The target is the UPF0310 protein PYRAB08750 from Pyrococcus abyssi.

Target sequence: MSYWLCITNRDNWKVVKEKNVWGVPRRHENTMKRVKPGDKLVFYVKQESRKGEVLEPMIVGIFEVVSEPYSDSTKIFKSHTPGETYPIRVKIRPIKIGEVKFKPLIPKLSFIKNKKKWSGHLMGKAMREIPEEDYKLIESLL

Starting binder: MSREELIKELRRALKEQFYNFDLDYIVDKFVPVYFSEGDYSPTARKLFRLLEKYRRMKDDDPEYEKLTEEINDVREEYLEETGEYEEEENV

Predicted complex (target, then binder):
């Protein structure tokens, strides 16, 4: 069983929550191929800026994977990249929905080795594997 | 879009996307244009070469994490040179 941190924005978190599906760009298909039914997905929404307002990064839910990876180019996710549909997908079911501020967790998360430049551990990834100890910490706080 | 507007949009994207960093957006938007224009600071040139390497790298490459960490370091250096760097801190 593997544990994954899924990196998304608030618009696409809404899709995840409403459709019970997670999707990644084709560029990240080799990571998604490692995902198996029974794996856990922890959803992270990134910091977002609006005029004069900053929405902090949050952990927003835990889901269980219930399918093998599959391809589906139906446009349900939003992207700034024309033609992008996040077509490499898995079906999921909710375990916990909530909101936990991410920044206070950074000192306690073992997968974040550089605490001052913590975002580098998330950069360039749609999802990344995390240790069970980090998953258990996050799970305990939702 | 003028070159100045493109550079301004890139800097804004690097700054705003860093807090919610999305390399896919930056790579898809800006890397194809960079190599046709080639008139950026040494730090910006380094950043774009790393982003081009990222664009070609498969996500299961053993050097993937090292590359994205280096991109983040050079991104910070670039934003510092432009006076637009905002330090990430726990609150």
């Amino acid at each position: 069983m593997s544990y994954w941190l899924c990196i998304t924005n608030r618009d696409n978190w809404k899709v995840v929550k409403e459709k019970n599906v997670w999707g990644v760009p084709r560029r990240h298909e080799n990571t998604m191929k490692r995902v198996k039914p029974g794996d856990k997905l922890v959803f992270y929404v990134k910091q977002e800026s609006r005029k004069g307002e900053v929405l902090e990064p949050m952990i927003v839910g835990i889901f269980e994977v219930v399918s093998e990876p599959y391809s589906d180019s139906t446009k349900i996710f939003k992207s700034h990249t024309p033609g992008e549909t996040y077509p490499i997908r898995v079906k999921i079911r909710p375990i916990k929905i909530g909101e936990v501020k991410f920044k206070p967790l950074i000192p306690k998360l073992s997968f974040i080795k550089n605490k001052k430049k913590w975002s580098g551990h998330l950069m360039g990834k749609a999802m990344r594997e995390i240790p069970e100890e980090d998953y258990k910490l996050i799970e305990s706080l939702l | 879009m003028s070159r100045e507007e493109l550079i301004k949009e890139l800097r804004r994207a690097l700054k705003e996307q860093f807090y919610n960093f999305d390399l896919d957006y930056i790579v898809d938007k800006f890397v194809p244009v960079y190599f046709s224009e080639g008139d950026y600071s040494p730090t910006a040139r380094k950043l774009f070469r790393l982003l081009e390497k990222y664009r070609r790298m498969k996500d299961d490459d053993p050097e993937y994490e090292k590359l994205t960490e280096e991109i983040n370091d050079v991104r910070e250096e670039y934003l510092e040179e432009t006076g637009e760097y905002e330090e990430e801190e726990n609150v």

All structures and changes in binding here come from computation, not measurement.

## Candidate 1

Which way does predicted affinity move when the binder mutates tyrosine 19 to asparagine?

Nowhere much. This loop tyrosine only grazes the target's Lys46, and asparagine finds no steady partner as the pose shifts, so there seems little to lose. The starting binder remains the parent sequence, which is replaced only when a candidate improves on it.

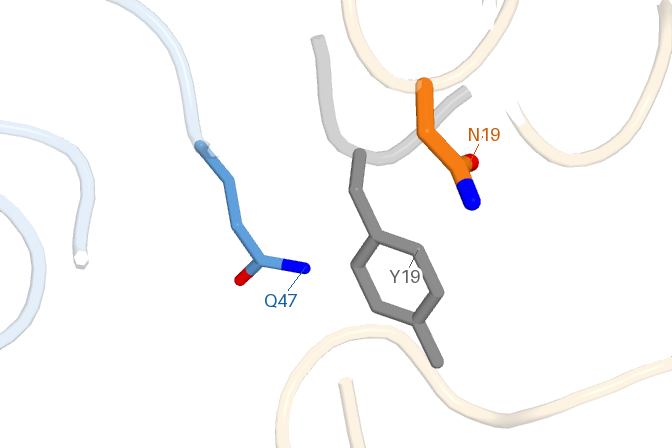
Tyrosine 19 (gray, old) to asparagine (orange, new), with target Gln47 (blue). Here and below, any dashes link polar atoms that lie close in one sampled model; only those that persist from model to model count as bonds in the text.

## Candidate 2

Would you call tyrosine 54 to phenylalanine with glutamate 88 to leucine a gain or a loss for predicted binding?

Seemingly a loss. Without its hydroxyl, residue 54 in helix 3 no longer hydrogen-bonds to the target's Gly124 backbone. In the binder's tail, leucine trades a hydrogen bond to target Ser119 for packing. The pose shifts, and either mutation could be responsible.

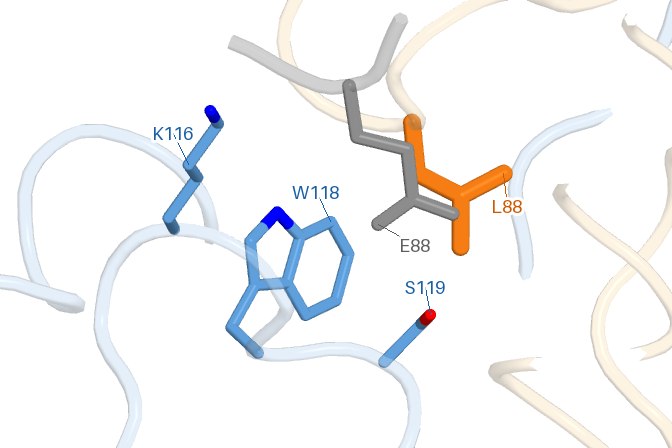
Glutamate 88 to leucine, with target Lys116, Trp118 and Ser119.

## Candidate 3

Do phenylalanine 21 to histidine, asparagine 72 to alanine and glutamate 76 to aspartate make the modelled association less stable?

No, stability is about the same. Histidine in helix 2 gains contact with the target's Pro25, Tyr86 and Ala126. In helix 4, alanine loses target Gly120, while aspartate keeps the salt bridge to Lys117.

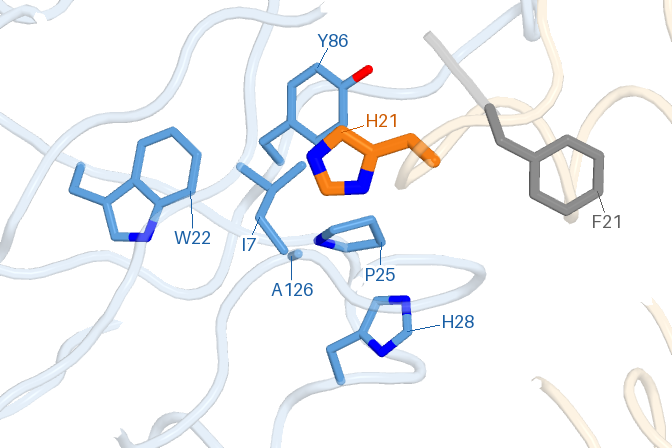
Phenylalanine 21 to histidine, with target Pro25, Tyr86 and Ala126.

## Candidate 4

Where does computed affinity go with asparagine 20 to alanine, phenylalanine 21 to aspartate and glutamate 69 to methionine?

Upward, and this becomes the parent sequence. Positions 20 and 21 previously had no steady partners. Now alanine forms a backbone-to-backbone hydrogen bond with the target's Lys125, and aspartate bonds to target Ser79, Thr81 and Tyr86. Their hydroxyls suit a carboxylate, perhaps offsetting repulsion from target Glu84. Methionine in helix 4 settles against target Asn114, Gly120 and His121, where glutamate made little contact. No single mutation can take the credit.

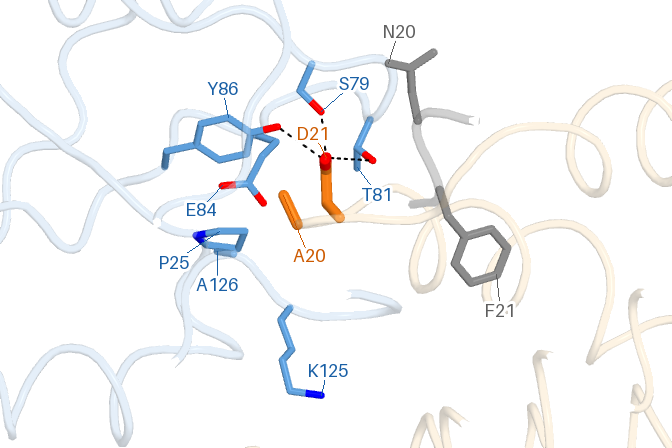
Asparagine 20 to alanine and phenylalanine 21 to aspartate, with target Ser79, Thr81, Tyr86 and Lys125.

## Candidate 5

In your view, does predicted binding gain or lose from phenylalanine 18 to lysine, tyrosine 54 to leucine and glutamate 88 to phenylalanine?

It appears to lose. Residue 18 drops its backbone bond to the target's Gly124, and leucine gives up tyrosine's bonds to target Arg27 and Gly124. New phenylalanine packing against target Gln47, Val54 and Lys103 apparently cannot compensate.

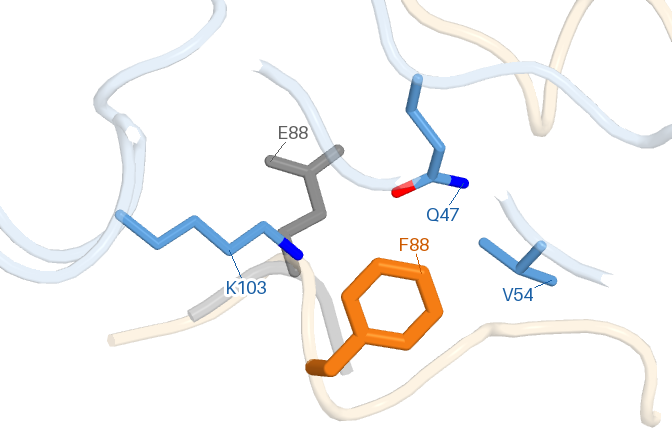
Glutamate 88 to phenylalanine, with target Gln47, Val54 and Lys103.

## Candidate 6

Is the modelled complex less stable with tyrosine 19 to leucine, threonine 68 to valine and glutamate 76 to aspartate?

Yes. Leucine exchanges the target's Leu122 and Met123 for Thr8 and Asn9, while valine and aspartate keep the old partners. The cost may lie nearby: binder Ala20 loses its bond to target Lys125, and binder Asp24 its salt bridge to Arg27.

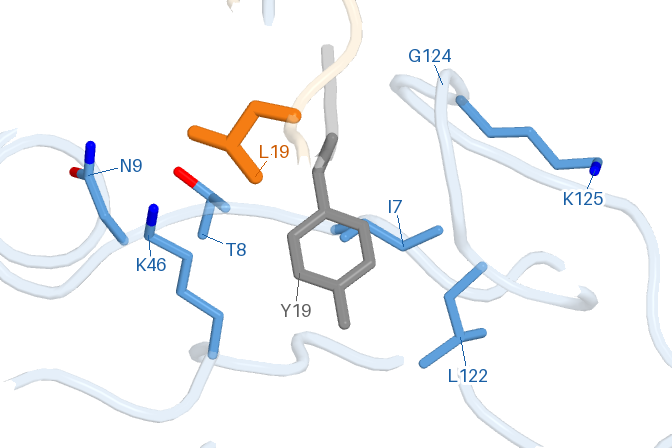
Tyrosine 19 to leucine, with target Ile7, Thr8, Asn9 and Leu122.

## Candidate 7

Which direction does predicted affinity take with asparagine 72 to alanine?

It stays about level. Alanine loses the target's Gly120 but still rests against Met123, suggesting that the amide contributes little here.

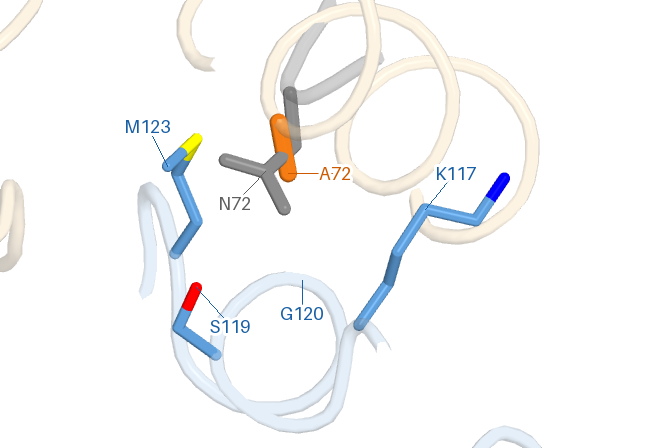
Asparagine 72 to alanine, with target Gly120 and Met123.

## Candidate 8

Would you expect a gain or a loss in computed binding from aspartate 60 to glutamine with isoleucine 71 to phenylalanine?

Apparently a loss. The loop glutamine adds a hydrogen bond to the target's Asn30, and phenylalanine in helix 4 touches target Met123 as isoleucine did. However, binder Asp22 loses its salt bridge to target Lys46. The bulkier ring may disturb the fit, though the local contacts do not show this.

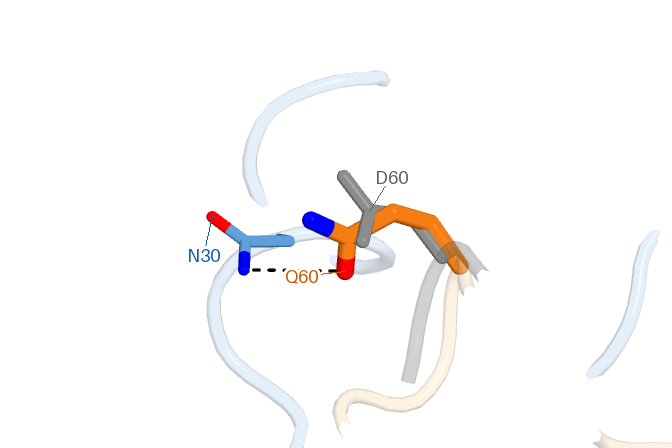
Aspartate 60 to glutamine, with target Asn30.

## Candidate 9

Do glutamine 17 to tyrosine and alanine 20 to proline destabilize the predicted association?

Yes, greatly. Residue 17, previously a marginal loop contact, reaches the target's Met123, but residue 20 loses target Lys125 and Ala126 as the pose shifts. Proline restricts the backbone and lacks an amide hydrogen, which could explain the broken backbone pairing.

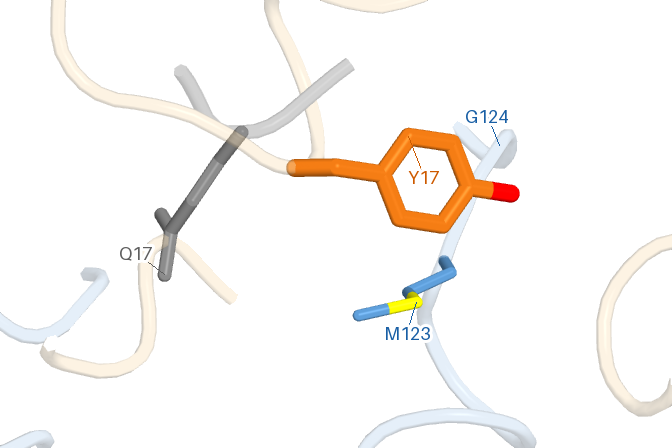
Glutamine 17 to tyrosine, with target Met123 and Gly124.

## Candidate 10

How does modelled affinity move with tyrosine 19 to valine, methionine 69 to tyrosine and glutamate 88 to leucine?

Downward. The smaller valine no longer reaches the target's Leu122 and Met123, and leucine loses glutamate's faint contact with target Gln47. The new tyrosine hydrogen-bonds to target Lys117 and His121, so added bonds alone do not guarantee improvement.

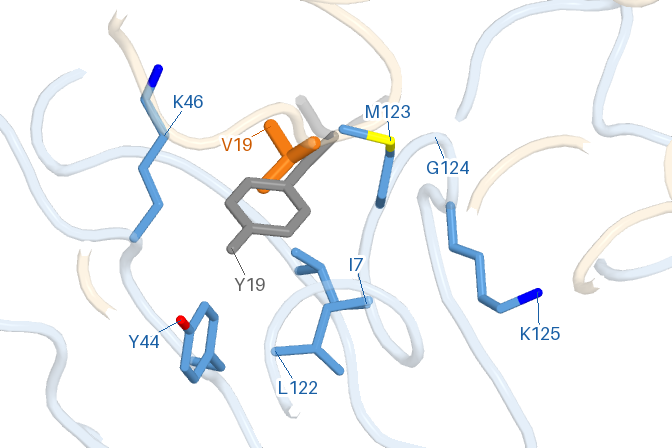
Tyrosine 19 to valine, with target Ile7, Lys46, Leu122 and Met123.

## Candidate 11

Is glutamate 16 to asparagine with phenylalanine 18 to proline a gain or a loss for predicted binding?

Seemingly a gain, and both mutations enter the parent sequence. Residue 16 still only brushes the target. Proline preserves the contact with target Met123 and the backbone bond to Gly124, which its carbonyl can accept. These contacts do not explain the gain; proline may stiffen the loop in a suitable shape, but it is not tested alone.

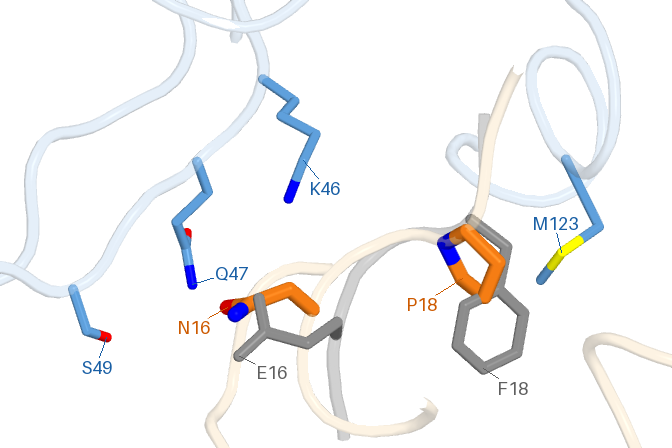
Phenylalanine 18 to proline and glutamate 16 to asparagine, with target Lys46, Gln47, Ser49 and Met123.

## Candidate 12

Does tyrosine 19 to asparagine, on this parent sequence, make the computed association less stable?

No, it becomes slightly more stable, and the mutation is kept. Asparagine gives up the target's Thr8 and Asn9, stays against Ile7 and Lys46, and hydrogen-bonds to the Ile7 backbone. The same mutation was neutral in candidate 1, so its changed neighbours probably help position the short amide.

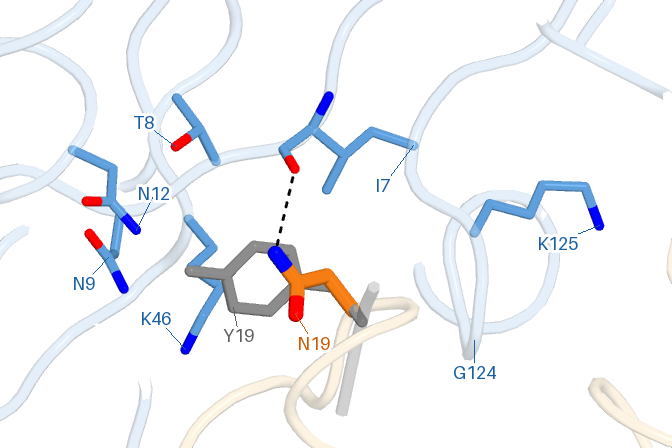
Tyrosine 19 to asparagine, with target Ile7, Thr8, Asn9 and Lys46.

## Candidate 13

Which way do glutamine 17 to phenylalanine, tyrosine 54 to leucine and glutamate 88 to phenylalanine send predicted affinity?

Downward. Hydrogen bonds to the target disappear at each position: from 17 to Tyr44, Lys46 and Gln47, from 54 to Arg27, and from 88 to Trp118 and Ser119. Nonpolar replacements seem poorly matched to these partners.

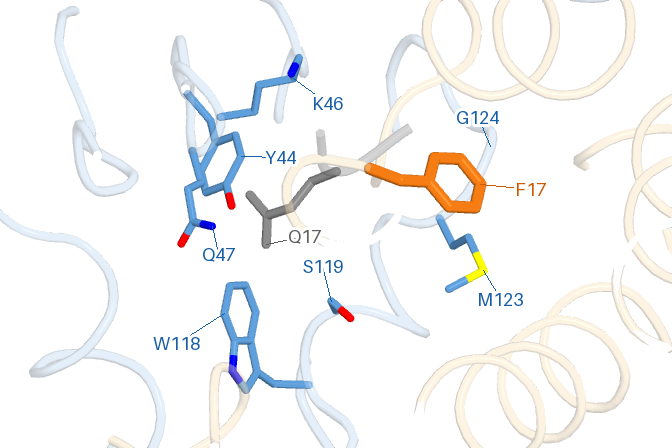
Glutamine 17 to phenylalanine, with target Tyr44, Lys46, Gln47 and Met123.

## Candidate 14

Would you judge tyrosine 54 to tryptophan, tyrosine 64 to glutamine and threonine 68 to leucine a gain or a loss for modelled binding?

A loss, it seems. Tryptophan touches the target's Arg27 without hydrogen-bonding to it. In helix 4, glutamine and leucine both reach target Lys125 but forfeit bonds to the Gly124 and Met123 backbones, respectively. The extra packing may be a poor substitute.

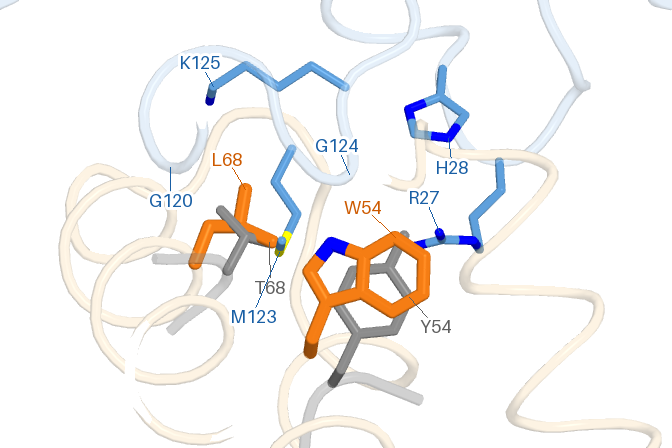
Threonine 68 to leucine and tyrosine 54 to tryptophan, with target Arg27, Met123, Gly124 and Lys125.

## Candidate 15

Does aspartate 60 to glutamine alone loosen the predicted complex?

No, stability hardly changes. Packing against the target's Asn30 becomes a hydrogen bond. This hints that position 71 caused candidate 8's loss, although the parent sequence has since changed.

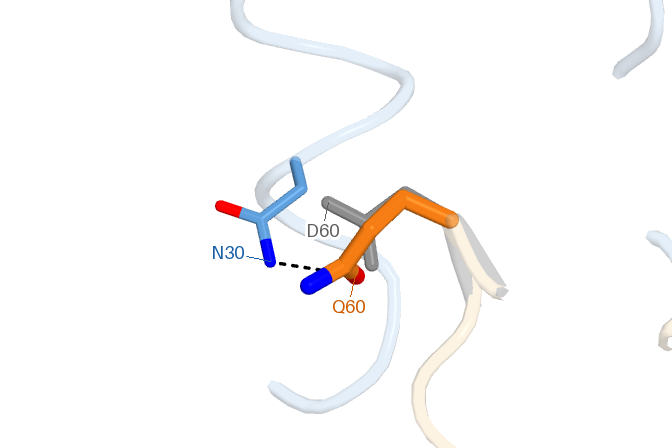
Aspartate 60 to glutamine, with target Asn30.

## Candidate 16

Where does computed affinity head with alanine 20 to proline, glutamate 88 to phenylalanine and glutamate 89 to phenylalanine?

Sharply downward. With proline, the backbone bond to the target's Lys125 again disappears. The tail also loses its hydrogen bonds to target Trp118 and Ser119, which phenylalanine side chains cannot supply. Both disruptions plausibly contribute.

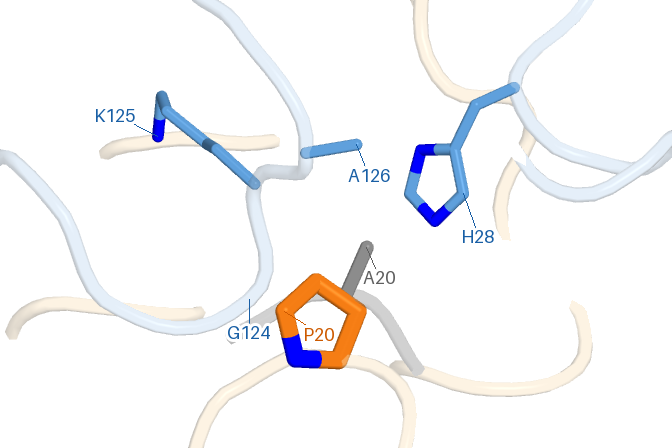
Alanine 20 to proline, with target His28, Gly124, Lys125 and Ala126.

## Candidate 17

Is glutamate 88 to glutamine, in your view, a gain or a loss for predicted binding?

Apparently a loss. Glutamine bonds to the target's Lys116 backbone and Trp118, but loses the bonds to Lys103 and Ser119. Binder Gln17 also releases target Tyr44 and Lys46. Since size barely changes, glutamate's charge or hydrogen-bonding pattern probably matters.

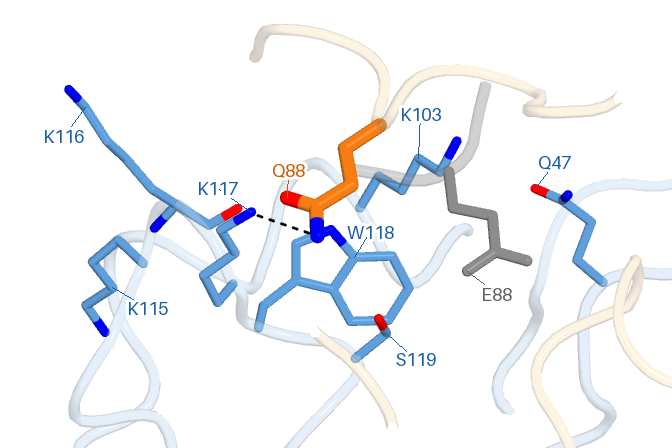
Glutamate 88 to glutamine, with target Lys103, Lys116, Trp118 and Ser119.

## Candidate 18

Does aspartate 60 to leucine make the modelled association less stable?

No, it is much the same. Leucine keeps contact with the target's Asn30 and extends to Thr31 and Arg34. With glutamine also tolerated, this position seems not to need a charge.

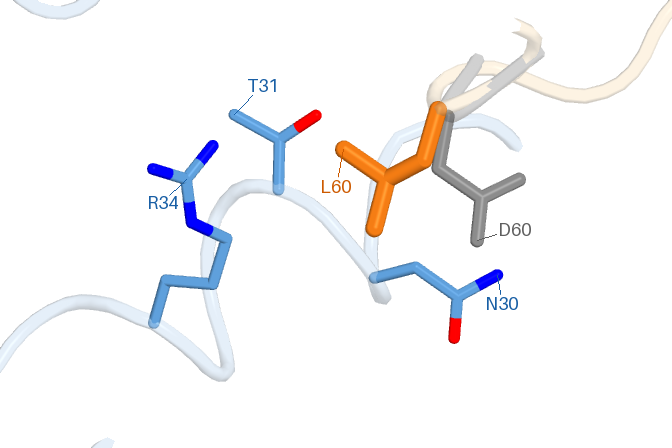
Aspartate 60 to leucine, with target Asn30, Thr31 and Arg34.

## Candidate 19

Which direction does predicted affinity move with lysine 15 to valine and tyrosine 54 to glutamine?

Far downward. Residue 15 in helix 1 only skims the target before and after, whereas glutamine loses tyrosine's packing and hydrogen bonds with target Arg27. Position 54 is the likelier cause, though valine's weak helix preference could contribute.

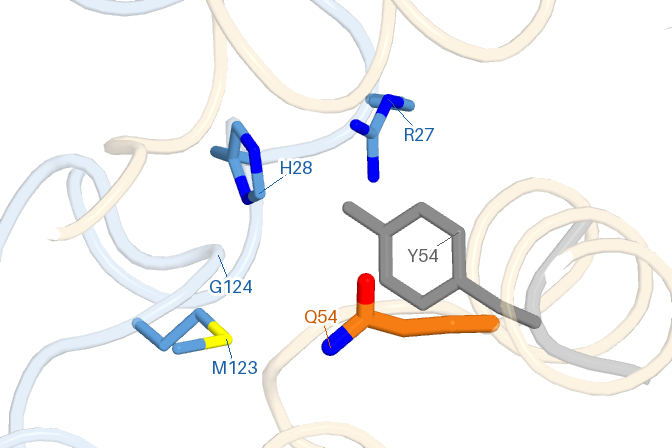
Tyrosine 54 to glutamine, with target Arg27, His28, Met123 and Gly124.

## What the predictions favor

The best design is candidate 12, which also carries the mutations of candidates 4 and 11. It is predicted to bind far better than the starting binder, with a confidently modelled interface.

Final binder: MSREELIKELRRALKNQPNADDLDYIVDKFVPVYFSEGDYSPTARKLFRLLEKYRRMKDDDPEYEKLTMEINDVREEYLEETGEYEEEENV

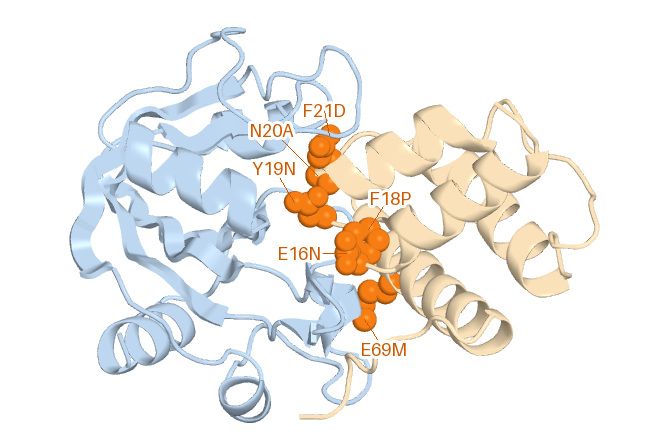
The final complex, with the target pale blue, the binder pale orange and side chains that differ from the start as orange spheres.

The predictions favor a binder whose loop and start of helix 2 pair backbone to backbone with the target's Gly124 and Lys125. Binder Pro18 and the small Ala20 make these bonds, while Asn19 offers a short amide to target Ile7 and Asp21 a carboxylate to target Ser79 and Tyr86. Of these, only Asn19 is tested alone.

Around them, the models favor acidic binder residues facing basic target residues: Asp22 with Lys46, Asp24 with Arg27, Glu65 with Lys125 and Arg128, and Glu76 with Lys117. Binder Tyr54 brings a ring and a hydroxyl beside target Arg27, and Asp59 bonds to target Asn30 and Thr31. The binder's Tyr64, Thr68, Met69 and Ile71 cover the target from Gly120 to Gly124 with hydrogen bonds and nonpolar packing, while its Glu88 and Glu89 bond to target Trp118 and Ser119.

Binder positions 60 and 72 tolerate the single mutations tried. The predictions argue against replacing Glu88, even with glutamine, and, on the evidence of combined mutations, against proline at 20, aliphatic side chains at 19, an aromatic ring at 17 or 71, and the loss of Tyr54.